Mutating a minibinder against the phosphatase KdsC

The starting design is a 67-residue minibinder that lays one strand alongside a strand of its target, the 3-deoxy-D-manno-octulosonate 8-phosphate phosphatase KdsC from Planctomycetota. All structures and binding outcomes here are computed predictions, not measurements.

Target sequence: MPVSSDSDHSVAQPIQCILSDVDGVMTDGRIIYDSAGAETKQFHVRDGLGIKLWMQAGFPFGIITARNSPMVERRAVELGISHVSQGSGDKLQRALEILPEWGCELSSVCYIGDDLPDVPVMRRVGLAVAPADAAADVRNVAHWVLSSSGGHGAVRETIERLLRAKSLWSAAEASA

Starting binder: KDYRIKFKLQDPKLGKIVHVTYDFKGKTKEEVLQYYIDLYYSLKSAGLISNKEDEFIENIKKQLEEQ

Predicted structure:
């Protein structure tokens, strides 16, 4: 098992919650329509287990997305995600509305984002994370740029790195 | 018109509650209500929620009337 770095430890220690975008983070960012105009999304199962382990460790996980999709609500119920916010045009403002519910401040937030609407919140949180294939301006403001792309385990990689840095991964692994 | 709908989805197995905030822009009350009727039946038929239909739908209607 890899040992977390000292820099990871100090970055992860204050983090108490995760807020995540959906498209380009939990998915690969493609907008998929069939010939009838029905939209689909492709989520990654490894992200799902990661999110459950994060929440089992006692930390909330929430979603903030500017798009509107019933599939996101369905996925959130499947995973027991703490808060889902859809249709948000101002992600920083929505984060500030959610955080009191969790007793968290921006300095204790890990935010995972991939595109320009994420930048205002990413500049303010304690840990800003970008998938490998995030927009260049987003990668430039992130504290962590992942090796995983959106929809290919980016959320799982973030959670593993956080839990290892908090010395909580062995317990999470045993409870899986 | 623009609507903000807040509600809770109940997981029947774990008792977990998912809090939802959804902002609709440029919709009618009927379009928003239909969205949630469709969502309710999709989730209920999949066994993913334990919300009672009448309570869920009436909550949405009440929020729409109050806005």
């Amino acid at each position: 098992m890899p040992v977390s770095s000292d820099s990871d430890h100090s970055v992860a220690q204050p983090i108490q919650c995760i807020l995540s975008d959906v498209d380009g983070v939990m998915t690969d960012g493609r907008i998929i329509y069939d010939s009838a105009g029905a939209e689909t999304k492709q989520f990654h199962v490894r992200d799902g287990l990661g999110i459950k382990l994060w929440m089992q460790a006692g930390f909330p996980f929430g979603i903030i997305t500017a798009r509107n999709s019933p599939m996101v609500e369905r996925r959130a119920v499947e995973l027991g995600i703490s808060h889902v916010s859809q249709g948000s045009g101002d992600k920083l403002q929505r984060a500030l509305e959610i955080l009191p519910e969790w007793g968290c401040e921006l300095s204790s937030v890990c935010y995972i984002g991939d595109d320009l609407p994420d930048v205002p919140v990413m500049r303010r949180v304690g840990l800003a994370v970008a998938p490998a294939d995030a927009a260049a301006d987003v990668r430039n403001v992130a504290h962590w740029v992942l090796s995983s792309s959106g929809g290919h385990g980016a959320v799982r990689e973030t959670i593993e790195r956080l839990l290892r840095a908090k010395s909580l991964w062995s317990a999470a692994e045993a409870s899986a | 018109k623009d609507y903000r709908i807040k509600f809770k989805l109940q997981d029947p197995k774990l008792g977990k509650i998912v809090h939802v905030t959804y902002d609709f822009k440029g919709k009618t009350k009927e379009e928003v209500l239909q969205y949630y009727i469709d969502l309710y039946y999709s989730l209920k038929s999949a066994g993913l929620i334990s919300n009672k239909e009448d309570e869920f739908i009436e909550n949405i209607k009440k929020q729409l009337e109050e806005q």

His19, Thr21 and Asp23, in the binder's second strand, form backbone hydrogen bonds with target Ser82, Val84 and Gln86. The binder's first helix rests against the target helix bearing Pro70, Glu73, Arg74 and Val77. Each trial mutates the baseline, the best binder so far, and is compared with it.

Trial 1. What do Thr21Asn and Tyr22Leu do in the second strand? Prediction: The variant is expected to be a weaker binder. Backbone pairing survives, but position 21 loses its hydrogen bond to target His83 and its packing against Arg94. Leucine also lacks tyrosine's hydrogen bond to target Asn68. Either mutation could be responsible.

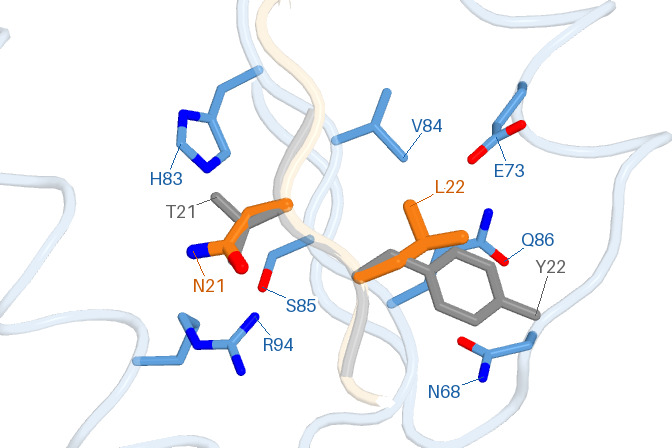
Thr21Asn and Tyr22Leu near target Asn68, His83 and Arg94, with old side chains gray, new ones orange and target residues blue. Dashes in these pictures mark polar contacts in a single prediction; the discussion ignores those that don't recur across predictions.

Trial 2. What about Ile17Thr and His19Phe in the same strand? Prediction: Predicted binding is weaker. In the baseline, Ile17 grazes target Ile81 and Ser82, while His19 pairs with the target strand and rests against His83. The variant cannot be placed reliably, so its contacts offer no explanation.

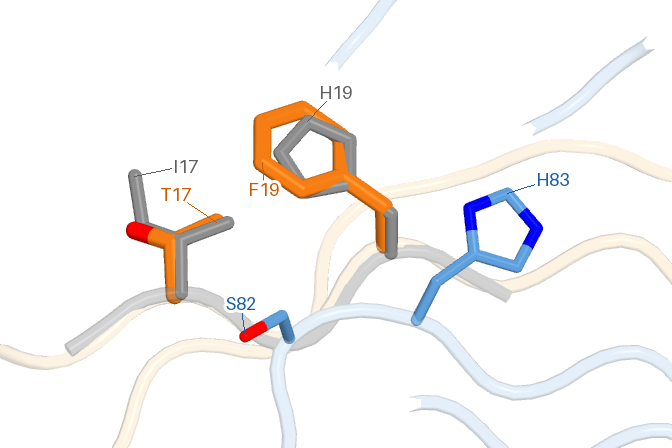
Ile17Thr and His19Phe with target Ser82 and His83.

Trial 3. How does Phe7Asn in the first strand fare? Prediction: Predicted affinity rises, and this becomes the baseline. Phenylalanine only brushes target Glu73, and asparagine makes no lasting contact, leaving the gain unexplained.

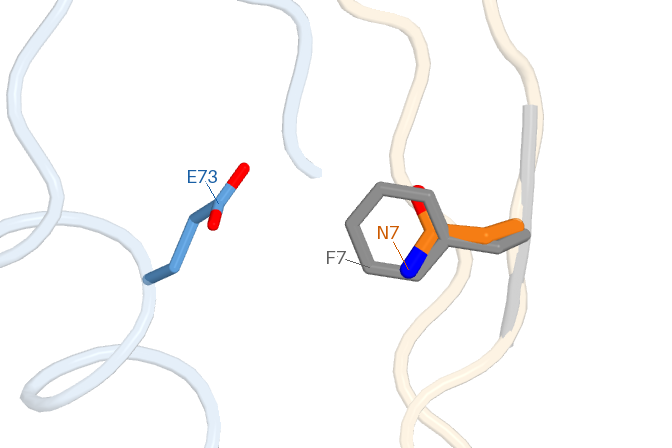
Phe7Asn with target Glu73.

Trial 4. What follows from Leu43Tyr in the first helix? Prediction: It is predicted to diminish binding greatly. Tyrosine keeps leucine's contact with target Arg74 and adds hydrogen bonds to the backbone of Pro70 and Arg74. However, binder Leu39 loses its packing against target Pro70 and Glu73, suggesting that the bulky ring disturbs its neighbor's fit.

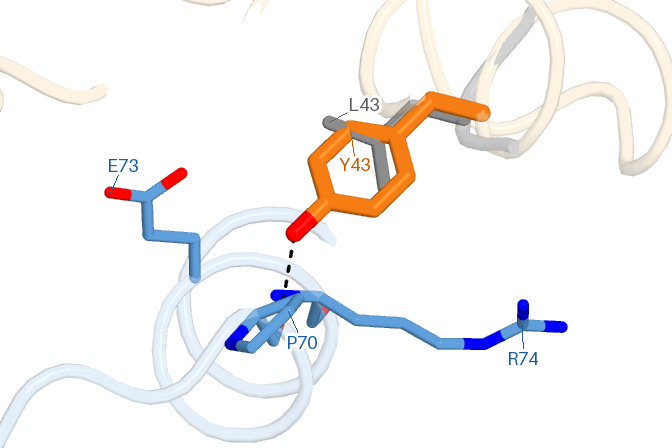
Leu43Tyr with target Pro70, Glu73 and Arg74.

Trial 5. What happens with Leu9Trp in the first strand and Ala46Ser in the first helix? Prediction: The pair is predicted to boost binding, and both join the baseline. Tryptophan covers target Val77 as leucine does, and its ring NH allows a hydrogen bond to Glu73. Serine turns alanine's faint contact with target Arg74 into a hydrogen bond, and binder Ser42 also bonds to that arginine. This trial cannot divide the credit.

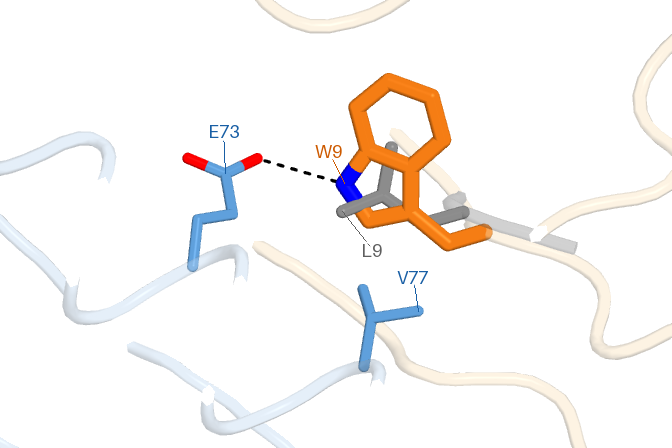
Leu9Trp with target Glu73 and Val77.

Trial 6. What does Tyr22Arg do in the second strand? Prediction: Predicted binding is about the same, so Tyr22 stays. Arginine preserves the contacts with target Asn68 and Gln86 and adds a salt bridge to Glu73. Lost hydrogen bonds, from binder Tyr35 to target Glu73 and binder Thr21 to target His83, may offset that gain.

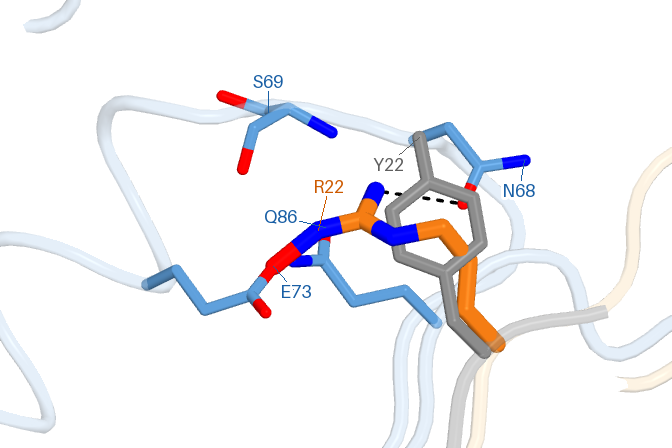
Tyr22Arg with target Asn68, Glu73 and Gln86.

Trial 7. How does the first helix respond to Leu43Arg? Prediction: Predicted affinity falls sharply. Arginine forms a salt bridge with target Glu73 and bonds to the Pro70 backbone, but gives up leucine's packing against Arg74. Binder Ser42 loses its bond to target Arg74, and binder Asp23 its salt bridge to target Arg94. The new polar contacts apparently cannot repay these losses.

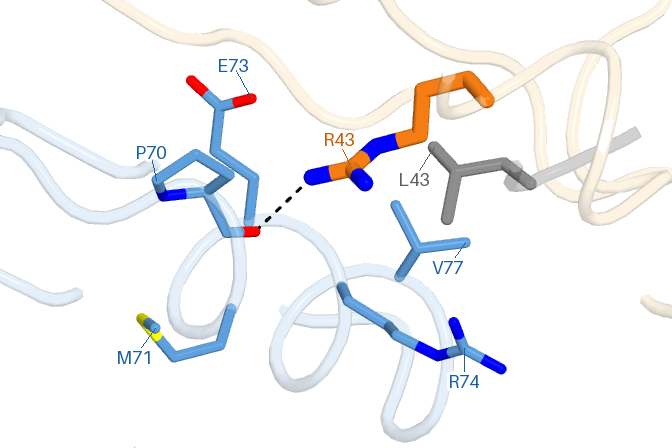
Leu43Arg with target Pro70, Glu73 and Arg74.

Trial 8. What about Leu39Tyr, one helical turn away? Prediction: This is expected to be a much weaker binder. Leucine lies against target Pro70 and Glu73, whereas tyrosine keeps only Pro70. The binder's second strand also trades several polar contacts for others, so the larger ring may shift the whole interface.

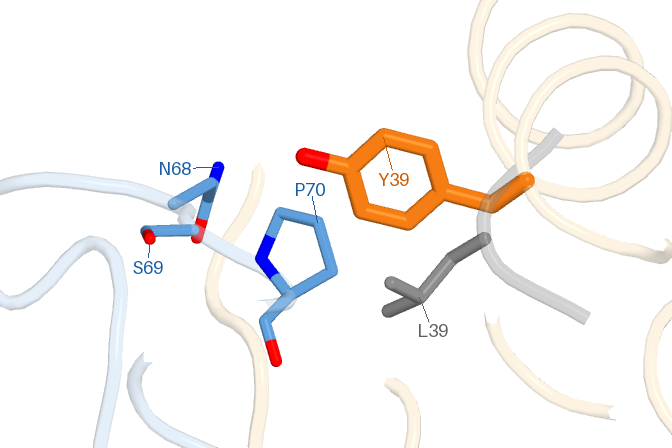
Leu39Tyr near target Asn68, Ser69 and Pro70, with the old binder overlaid on the new pose.

Trial 9. What comes of Leu43Ile in the same helix? Prediction: Predicted binding is weaker. Isoleucine still meets target Arg74, but hydrogen bonds rearrange, and those from binder Ser42 to target Arg74 and binder Tyr35 to target Glu73 disappear. Branching close to the backbone may suit this helical site less well.

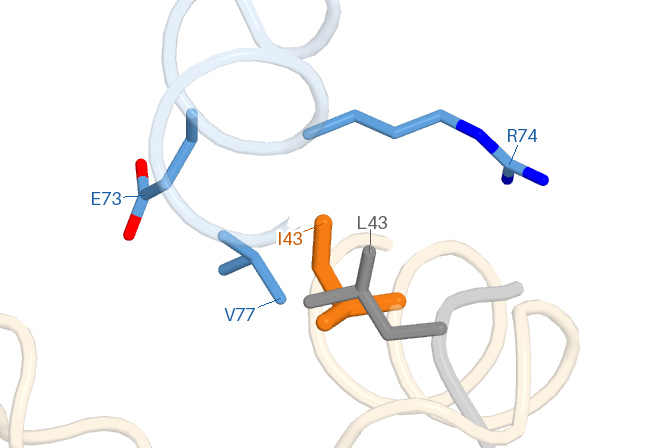
Leu43Ile with target Glu73, Arg74 and Val77.

Trial 10. What does Asp11Ala do in the first strand? Prediction: Predicted binding is stronger, and the mutation enters the baseline. Aspartate has no stable target contact, while alanine lightly touches target Val77, and binder Leu14 now settles against target Leu79. Removing a charge may let these nonpolar surfaces approach.

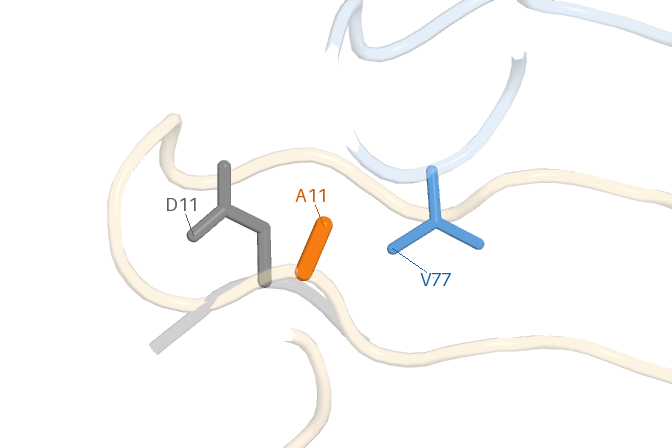
Asp11Ala with target Val77.

Trial 11. How does Tyr36His in the first helix fare? Prediction: Predicted affinity falls steeply. Tyrosine only skims target Glu73, and histidine makes no persistent contact. Binder Tyr35 loses its hydrogen bond to Glu73, but trial 6 tolerates that loss, so contacts alone do not explain the drop.

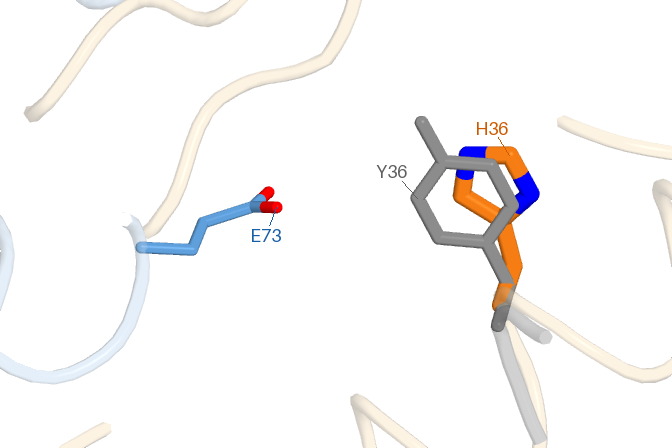
Tyr36His with target Glu73.

Trial 12. What happens with Trp9Gly in the first strand and Leu48Arg in a loop? Prediction: Together they are predicted to diminish binding greatly. No dependable placement emerges. Glycine removes the ring that meets target Glu73 and Val77, and arginine puts a positive charge where leucine lies against target Arg74 and Glu78. Either could contribute.

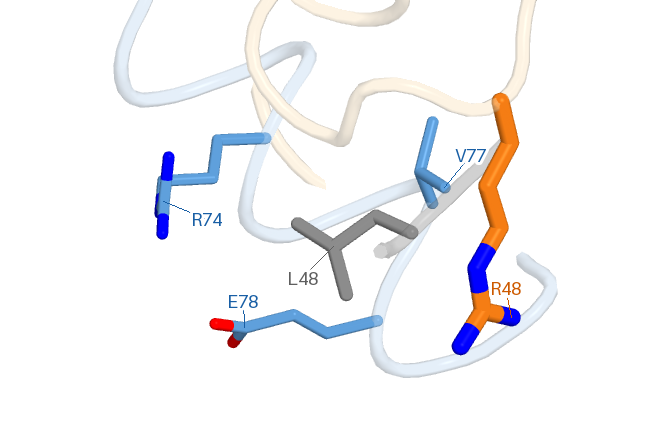
Leu48Arg near target Arg74, Val77 and Glu78, with the variant overlaid on the earlier pose.

Trial 13. What does Tyr22Arg do on the present baseline? Prediction: Predicted binding is much weaker. Arginine again pairs with target Glu73, but now loses tyrosine's contacts with Asn68 and Gln86. Only Asp11Ala separates this variant from that of trial 6, so a mutation's effect appears to depend on its background.

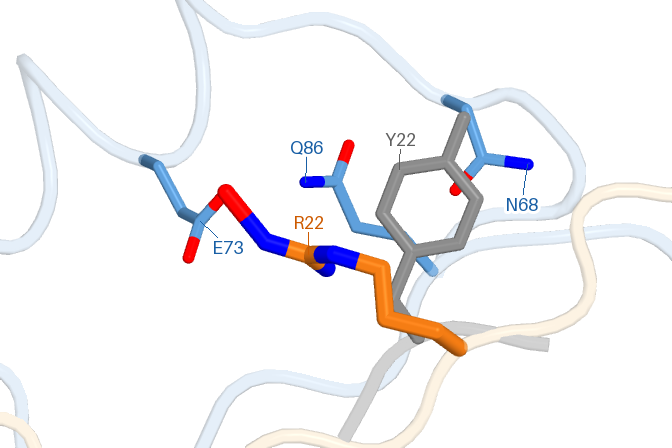
Tyr22Arg with target Asn68, Glu73 and Gln86.

Trial 14. What about Ile17Thr alone in the second strand? Prediction: Predicted affinity is essentially unchanged, and Ile17 stays. Both side chains merely graze target Ile81 and Ser82. This points toward His19Phe as the liability in trial 2, although the baseline differs.

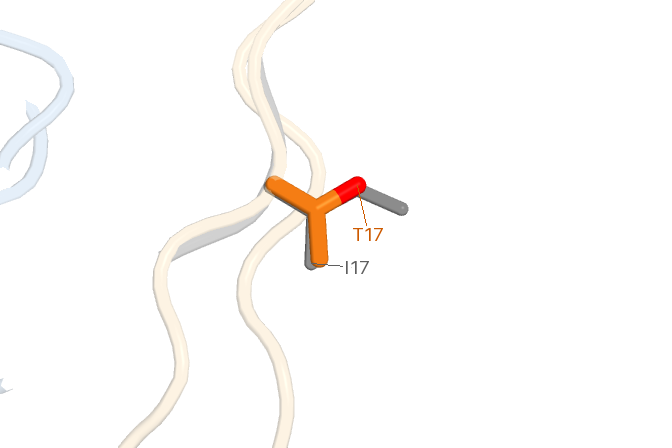
Ile17Thr, with no target residue near enough to draw.

Trial 15. What follows from Trp9Leu in the first strand? Prediction: The variant is expected to be a far weaker binder. It has no reliable placement, and leucine cannot supply tryptophan's hydrogen bond to target Glu73. This supports a role for Trp9 here, even though the starting design docks with leucine.

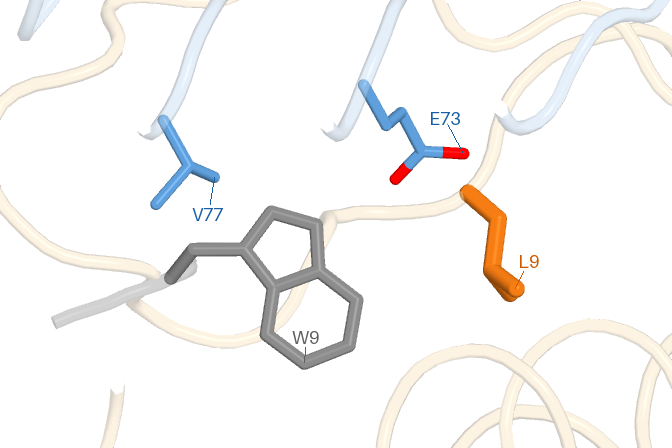
Trp9Leu near target Glu73 and Val77, with the variant overlaid on the earlier pose.

The best design comes from trial 10 and carries Phe7Asn, Leu9Trp, Asp11Ala and Ala46Ser. Its interface is modelled with confidence, and its predicted binding is far stronger than the starting design's.

Final binder: KDYRIKNKWQAPKLGKIVHVTYDFKGKTKEEVLQYYIDLYYSLKSSGLISNKEDEFIENIKKQLEEQ

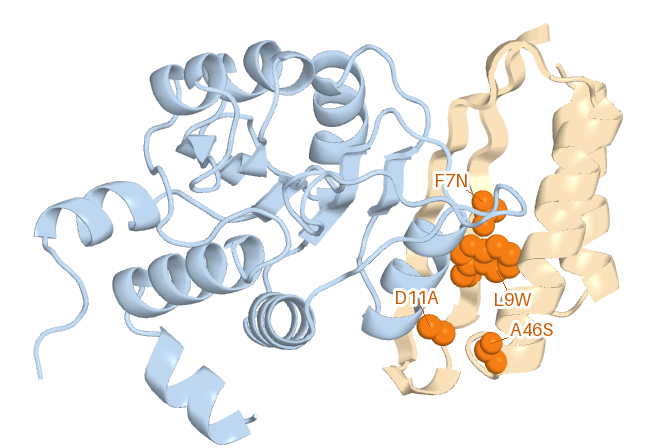
The final complex, with the target pale blue, the binder pale orange and side chains that differ from the start as orange spheres.

The predictions favor a binder whose His19, Thr21 and Asp23 pair with the target strand, with Tyr22 reaching target Asn68. Against the target helix, they favor tryptophan at binder position 9, covering Val77 and bonding to Glu73, and leucines at 39 and 43, fitting against Pro70 and Arg74. Binder Ser42, Ser46 and Leu48 also surround that arginine, though none is tested alone. At the binder's margins, small, uncharged Ala11, polar Asn7 and aromatic Tyr36 are preferred.

The predictions disfavor shrinking Trp9, replacing Tyr22, enlarging Leu39 or Leu43, and changing the branching at 43. Added hydrogen bonds or salt bridges bring no predicted gain in these trials when they displace established contacts along the binder's helix.